Scientist: The target is UPF0102 protein ENL23_02985, from unclassified Candidatus Bipolaricaulota.

Target sequence: MNRRERIGKEGERAACEYLHKEGYSLIERNWRCPFGEIDIIARDGDTLAFVEVKRRSRSGYGGAEGALTLHKQRRIVAAARMYLSQVESDLPVRFDLVAIEKGRLSLFKSAFELEDRCTPTL

Starting minibinder: MSKKSMLFALKQMKILVTGMEPEIKGAKKDKKFQKLKSEFEKKGKEFLENINAPYKITEKKFKELFKVYQKIEKYHDEKQAQ

Here is the predicted structure of the unmutated complex.
Amino acid sequence: MNRRERIGKEGERAACEYLHKEGYSLIERNWRCPFGEIDIIARDGDTLAFVEVKRRSRSGYGGAEGALTLHKQRRIVAAARMYLSQVESDLPVRFDLVAIEKGRLSLFKSAFELEDRCTPTL
Amino acid sequence: MSKKSMLFALKQMKILVTGMEPEIKGAKKDKKFQKLKSEFEKKGKEFLENINAPYKITEKKFKELFKVYQKIEKYHDEKQAQ
């Protein structure tokens, strides 16, 4: 069994339960598009939250926040935009992170922003 | 996947490729990156030229385009890993 596969499977389940207790309403899990997968899509009141689940390592000191590189953030945003194009939502959107460390879950709301990078030739 | 979704995905691929370029050290002088970027632009044009073709043809052109995008993404990942 691949360590990465085990961590992803266990962490996602725990994150869903944690978010439910925090008052989120789950909409989708493991939503896939060509750009990748969104772990959890949920509503936090009037906000549509795209949630990434990440296991933090103690040996990752100094690099823990860098675990979501700018490129990875762009991939998540692209996937979110694909989702939004299909469901026609007018809700404000937010990108959240659930970090897991030694079984402890931490929620970081607005962990990164929807970047407005100019690409006028699209 | 609808043709509308394919067009939106092309828009997203262009944004992502544009963002990857400054993250590749020496990208302007990197012959492999420049070749992949040129191929991506070519396949994007071919996909757009076939947007009104029968669905199977349009889908084939989209898949060819996306394969080139994936090569760029893989090359970018290799450069980040050193």
């Amino acid at each position: 069994m691949n360590r990465r596969e085990r961590i992803g499977k266990e962490g996602e389940r725990a994150a869903c339960e944690y978010l439910h207790k925090e008052g989120y309403s789950l909409i989708e899990r493991n939503w896939r598009c060509p750009f990748g997968e969104i772990d959890i899509i949920a509503r936090d009141g009037d906000t549509l939250a795209f949630v990434e689940v990440k296991r933090r390592s103690r040996s990752g000191y100094g690099g823990a926040e860098g675990a979501l590189t700018l490129h990875k953030q762009r991939r998540i945003v692209a996937a979110a935009r694909m989702y939004l194009s299909q469901v026609e939502s007018d809700l404000p959107v937010r990108f959240d992170l659930v970090a897991i460390e030694k079984g402890r879950l931490s929620l970081f709301k607005s962990a990164f922003e929807l970047e407005d990078r100019c690409t006028p030739t699209l | 996947m609808s043709k509308k979704s394919m067009l939106f995905a092309l828009k997203q691929m262009k944004i992502l490729v544009t963002g990857m370029e400054p993250e590749i050290k020496g990208a302007k002088k990197d012959k492999k990156f420049q070749k992949l970027k040129s191929e991506f632009e070519k396949k994007g044009k071919e996909f757009l030229e076939n947007i009104n073709a029968p669905y199977k043809i349009t889908e084939k052109k989209f898949k060819e385009l996306f394969k080139v995008y994936q090569k760029i993404e893989k090359y970018h990942d290799e450069k980040q890993a050193q």

Colleague: All structures and binding effects here are computed predictions rather than measurements.

Scientist: The first round changes binder Pro22 to Ser, in helix 1, where the proline has no steady target contact. What happens?

Colleague: Predicted affinity rises sharply, and this becomes the parent sequence. Ser22 only grazes target Arg74, so the likelier benefit is relief of a proline's strain on the helix. Binder Glu23 now reaches target Leu70, and binder Glu73 hydrogen-bonds to target His71, though binder Asp77 loses its salt bridge to target Arg75.

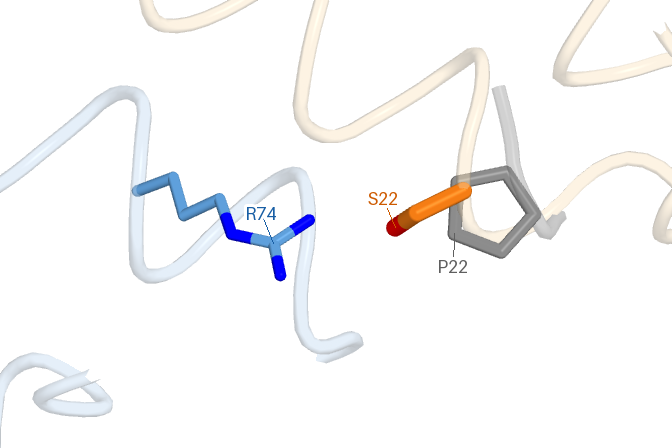
Pro22 to Ser beside Arg74, with the old side chain gray, the new one orange and target residues blue. The close-ups each come from a single predicted structure, whose polar contacts are dashed; the text goes by what most predictions agree on, which may be fewer bonds.

Scientist: Binder Met20, in helix 1, packs against target His71. What about Met20 to Asn?

Colleague: The variant scores far below the parent sequence. Asn20 hydrogen-bonds to that histidine, but packing against target Pro34, Phe35 and Leu70 thins elsewhere. A short amide probably cannot replace methionine's nonpolar surface.

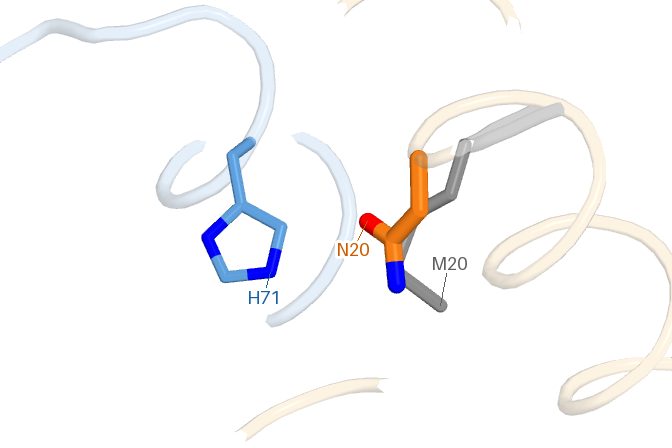
Met20 to Asn, with target His71.

Scientist: Binder His76 rests on the same histidine from helix 3. And His76 to Tyr?

Colleague: That is computed to be unfavorable. Tyrosine still packs on target His71, so the contacts don't explain the drop.

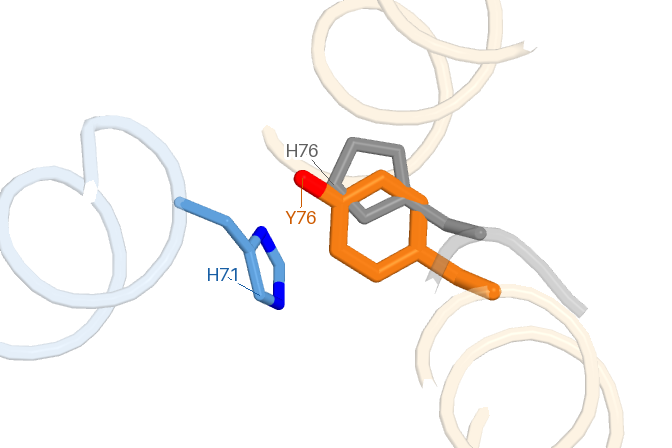
His76 to Tyr, with target His71.

Scientist: Binder Glu23, in helix 1, packs on target Leu70 and forms a salt bridge with target Arg74. What does Glu23 to Trp do?

Colleague: Predicted affinity falls steeply, and no reliable binding arrangement emerges. Losing the charge while adding a bulky ring is a plausible cause.

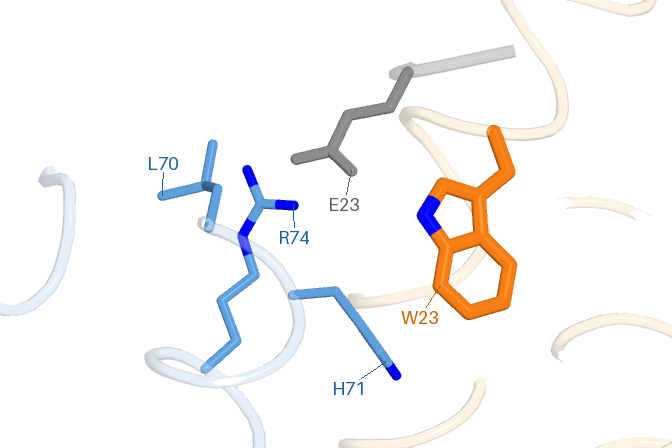
Glu23 to Trp, overlaid on the parent's pose, with target Leu70, His71 and Arg74.

Scientist: Starting from that same salt-bridged glutamate, what about Glu23 to Asp?

Colleague: It scores above the parent sequence and replaces it. Asp23 gives up target Leu70 but keeps the bridge to target Arg74. The shorter acid may hold that pairing with less flexibility to lose.

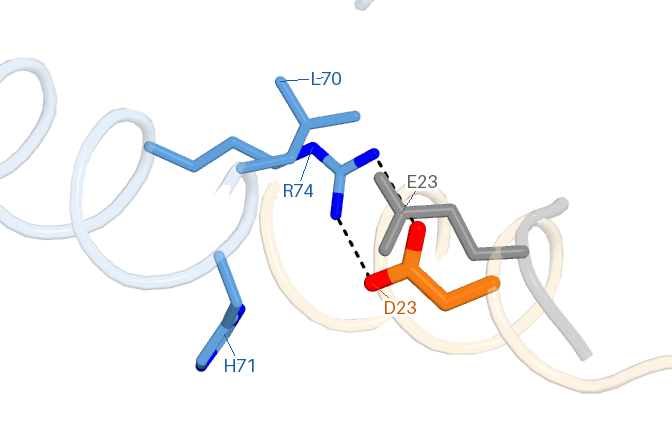
Glu23 to Asp, with target Leu70, His71 and Arg74.

Scientist: Binder Glu73, in helix 3, packs on and hydrogen-bonds to target His71, and pairs with target Arg75. How does Glu73 to Leu fare?

Colleague: It is predicted to be strongly deleterious. Leucine only brushes those residues and can supply neither a hydrogen bond nor a charge, which likely explains the loss.

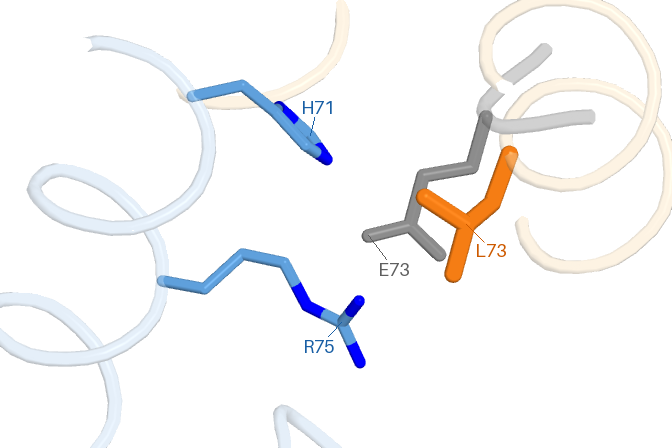
Glu73 to Leu, with target His71 and Arg75.

Scientist: Next come binder Ala9 to Met, Asp23 to Glu and Tyr69 to Phe together. Ala9, in helix 1, touches target Phe35 and Met82, Asp23 pairs with target Arg74, and Tyr69, in helix 3, packs on target Phe35.

Colleague: The combination scores far below the parent sequence. Met9 adds target Pro34, Glu23 regains target Leu70, and Phe69 keeps its partner, but binder Gln12 and Leu16 lose target Ala78. Undoing the aspartate probably contributes, though this round cannot separate the edits.

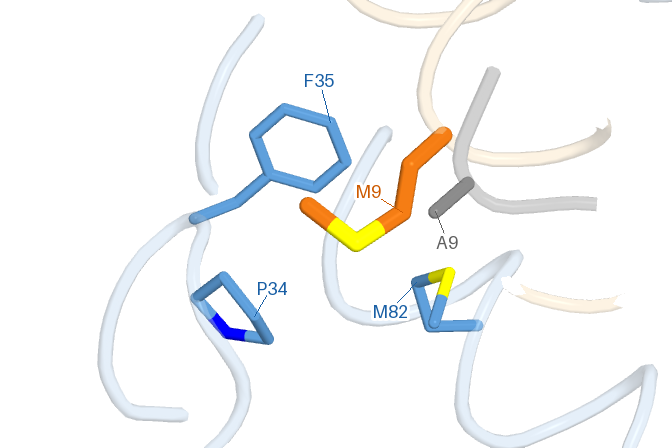
Ala9 to Met, with target Pro34, Phe35 and Met82.

Scientist: What about Phe8 to Arg, Gln12 to Phe and Gly19 to Asp, all in binder helix 1? Phe8 packs on target Arg81, Met82 and Ser85, and Gln12 on target Phe35, Ala78 and Arg81. The Gly19 backbone hydrogen-bonds to target Arg74.

Colleague: Predicted affinity drops sharply, leaving no trustworthy pose. Arg8 might repel target Arg81, or the larger side chains at 12 and 19 might crowd the interface. No single edit can be blamed.

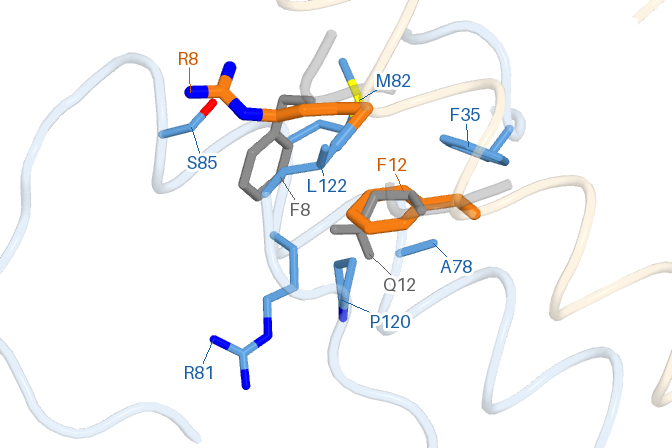
Gln12 to Phe and Phe8 to Arg, with target residues including Phe35, Ala78, Arg81, Met82 and Ser85.

Scientist: Binder Lys71, in helix 3, has no steady target contact. Does Lys71 to Glu matter?

Colleague: It is predicted to be neutral, and the parent sequence stays. Glutamate makes no lasting contact either, which probably explains the indifference to charge.

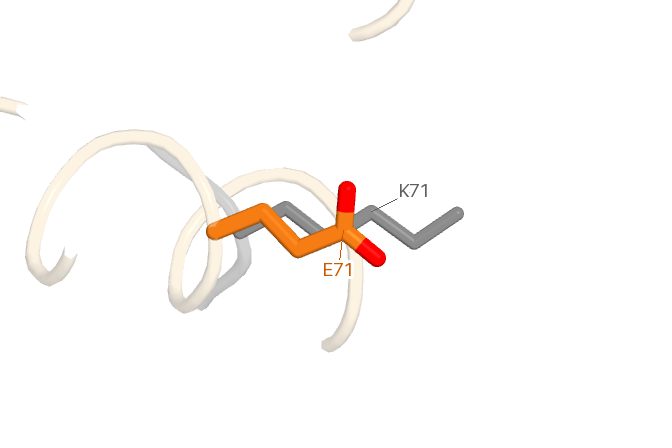
Lys71 to Glu, with no target residue close enough to draw.

Scientist: And binder Leu65 to Ala, another helix 3 position without a steady target contact?

Colleague: Predicted affinity is essentially unchanged, so the edit is not kept. Alanine also stays clear of the target and presumably preserves the helix.

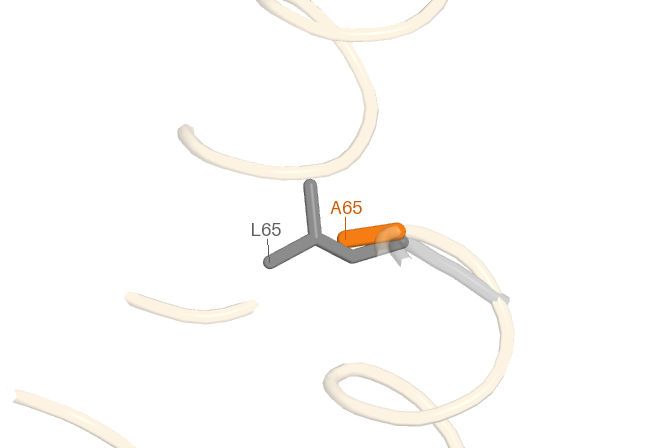
Leu65 to Ala, with the old binder overlaid on the new pose and no target residue close enough to draw.

Scientist: Now take Phe8 to Leu, Ala9 to Met and Lys14 to Glu in binder helix 1. Phe8 lies against target Arg81, Met82 and Ser85, Ala9 against target Phe35 and Met82, and Lys14 has no steady partner.

Colleague: This scores about level with the parent sequence, which stands. Leu8 retains only target Met82, Met9 adds target Pro34, and Glu14 makes no steady contact. The patch seems to accept different nonpolar shapes, although gains and losses could be cancelling.

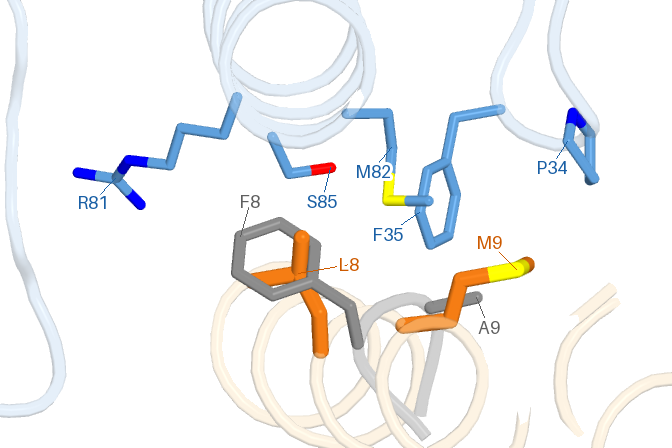
Phe8 to Leu and Ala9 to Met, with target Pro34, Phe35, Arg81, Met82 and Ser85.

Scientist: Binder Asp23 holds the salt bridge to target Arg74. What follows from Asp23 to Gln?

Colleague: The edit is computed to be highly unfavorable. Gln23 just skims target Leu70, Arg74 and Cys118, and binder Glu73 loses its hydrogen bond to target His71. Since the similarly sized glutamate does better, charge appears to matter.

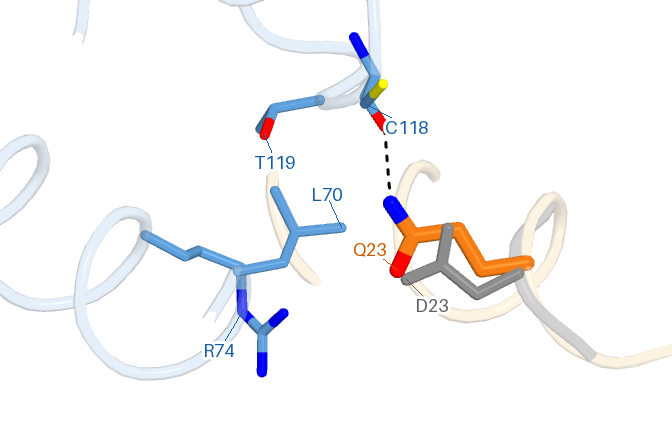
Asp23 to Gln, with the old binder overlaid on the new pose and target Leu70, Arg74, Cys118 and Thr119.

Scientist: Binder Tyr69 packs on target Phe35. What about Tyr69 to Phe alone?

Colleague: The predicted effect is neutral, and the parent sequence keeps tyrosine. Phe69 packs on the same ring, suggesting the hydroxyl is dispensable.

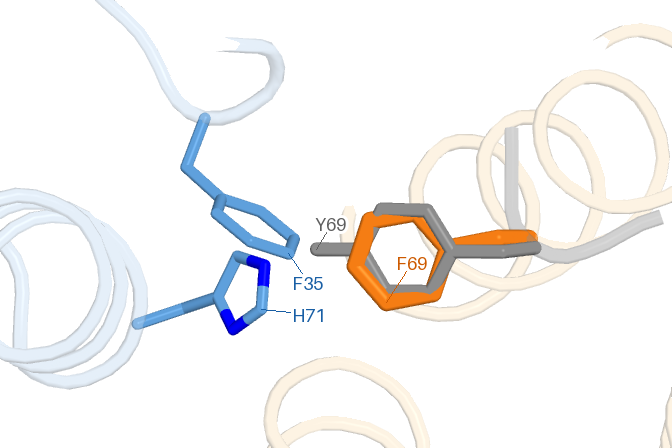
Tyr69 to Phe, with target Phe35 and His71.

Scientist: Back at the binder aspartate paired with target Arg74, how does Asp23 to Asn compare?

Colleague: Predicted affinity falls. Asn23 has no steady contact, the pose shifts, and binder Gly19 loses its backbone hydrogen bond to target Arg74. Asparagine nearly matches aspartate's shape, so the missing charge is the likely reason.

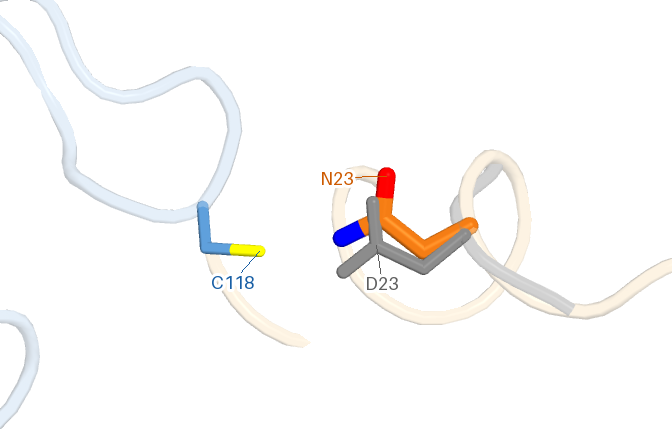
Asp23 to Asn, with the old binder overlaid on the new pose and target Cys118.

Scientist: Consider binder Lys14 to Arg, Thr18 to Ser and Glu73 to Asp. The first two, in helix 1, lack steady contacts, while Glu73 engages target His71 and Arg75.

Colleague: Together they are predicted to be strongly deleterious. Arg14 stays free and Ser18 grazes target Pro120. Asp73 keeps the hydrogen bond and salt bridge but no longer packs on target His71. Its shorter reach may be responsible, though that edit is not isolated.

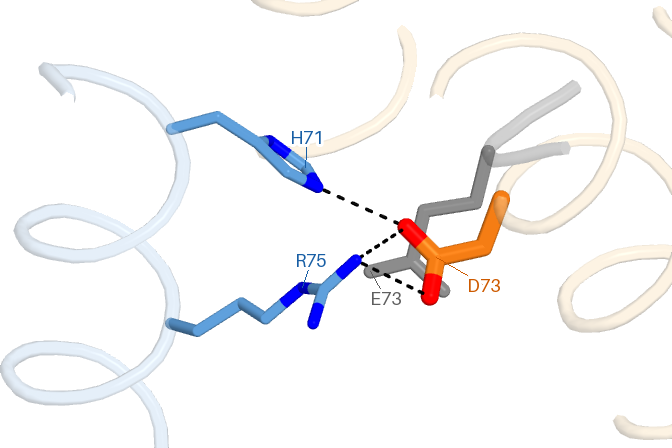
Glu73 to Asp, with target His71 and Arg75.

Scientist: With binder Glu73 still engaging target His71 and Arg75, what does Glu73 to Thr give?

Colleague: It scores far below the parent sequence, with no dependable pose. Threonine is short, uncharged and less suited to helices, any of which could contribute.

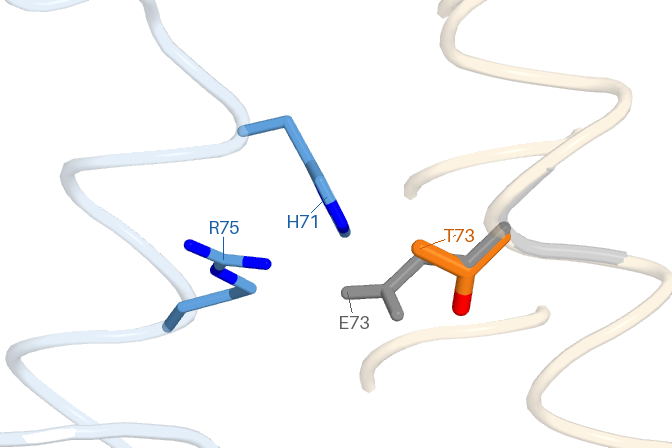
Glu73 to Thr, overlaid on the parent's pose, with target His71 and Arg75.

Scientist: Binder Ala9 sits against target Phe35 and Met82. And Ala9 to Val?

Colleague: Predicted affinity holds about steady, so alanine stays. Val9 adds target Pro34 while binder Met1 loses it, perhaps an even trade.

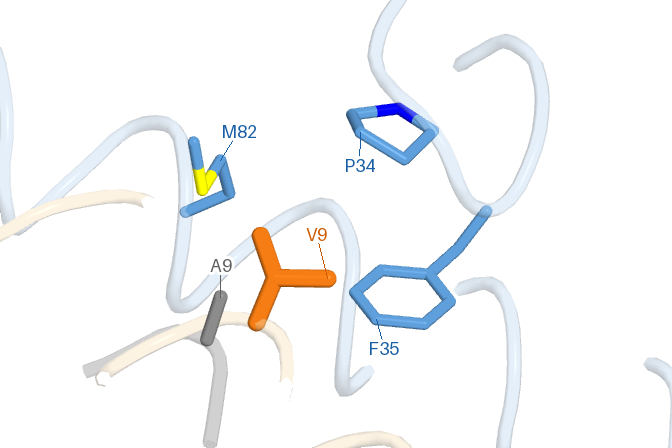
Ala9 to Val, with target Pro34, Phe35 and Met82.

Scientist: What about binder Phe8 to Val, Phe62 to Tyr and His76 to Tyr? Phe8 packs on target Arg81, Met82 and Ser85. In helix 3, Phe62 has no steady contact and His76 rests on target His71.

Colleague: Predicted affinity rises, and all three edits enter the parent sequence. Val8 keeps target Met82 and Ser85, Tyr62 lightly touches target Pro34, and Tyr76 packs on target His71. The contacts don't explain the gain, and no edit can take the credit, especially as Tyr76 alone was computed to be unfavorable in an earlier parent.

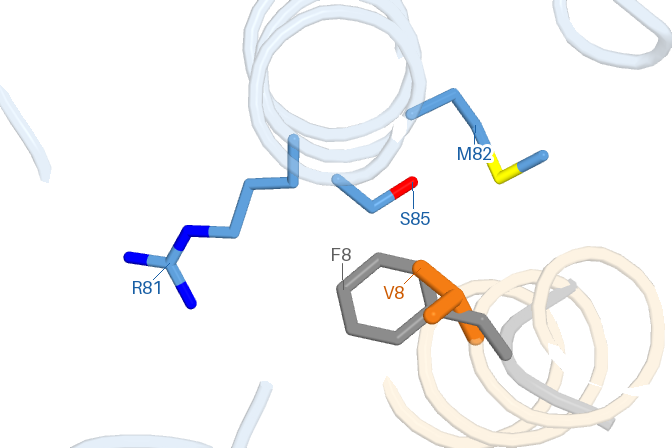
Phe8 to Val, with target Arg81, Met82 and Ser85.

Scientist: Which design is best overall?

Colleague: That one. It carries Phe8 to Val, Pro22 to Ser, Glu23 to Asp, Phe62 to Tyr and His76 to Tyr, and scores far above the start, with a confidently predicted interface.

Final sequence: MSKKSMLVALKQMKILVTGMESDIKGAKKDKKFQKLKSEFEKKGKEFLENINAPYKITEKKYKELFKVYQKIEKYYDEKQAQ

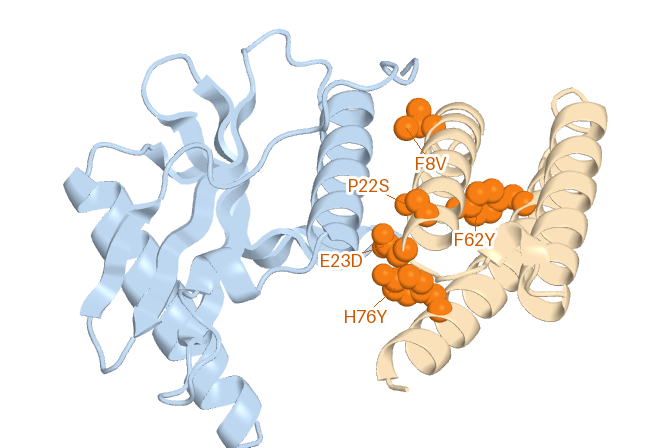
The final complex, with the target pale blue, the binder pale orange and side chains that differ from the start as orange spheres.

Scientist: So what does this target want from a binder?

Colleague: The predictions favor a largely nonpolar face with well-placed acids. Binder Ala9, Gln12, Met13, Leu16 and Tyr69 surround target Phe35, while Val8 and Ala9 cover target Met82. Positions 8 and 9 appear to tolerate several nonpolar side chains, and either tyrosine or phenylalanine serves at 69.

Target Arg74 favors an acid at binder position 23, preferably aspartate, alongside the Gly19 backbone. Target His71 favors methionine packing from binder position 20 and glutamate at 73, which keeps its hydrogen bond in the final model although its bridge to target Arg75 is no longer evident.

The predictions argue against proline at binder position 22, asparagine at 20, and uncharged replacements at 23 or 73.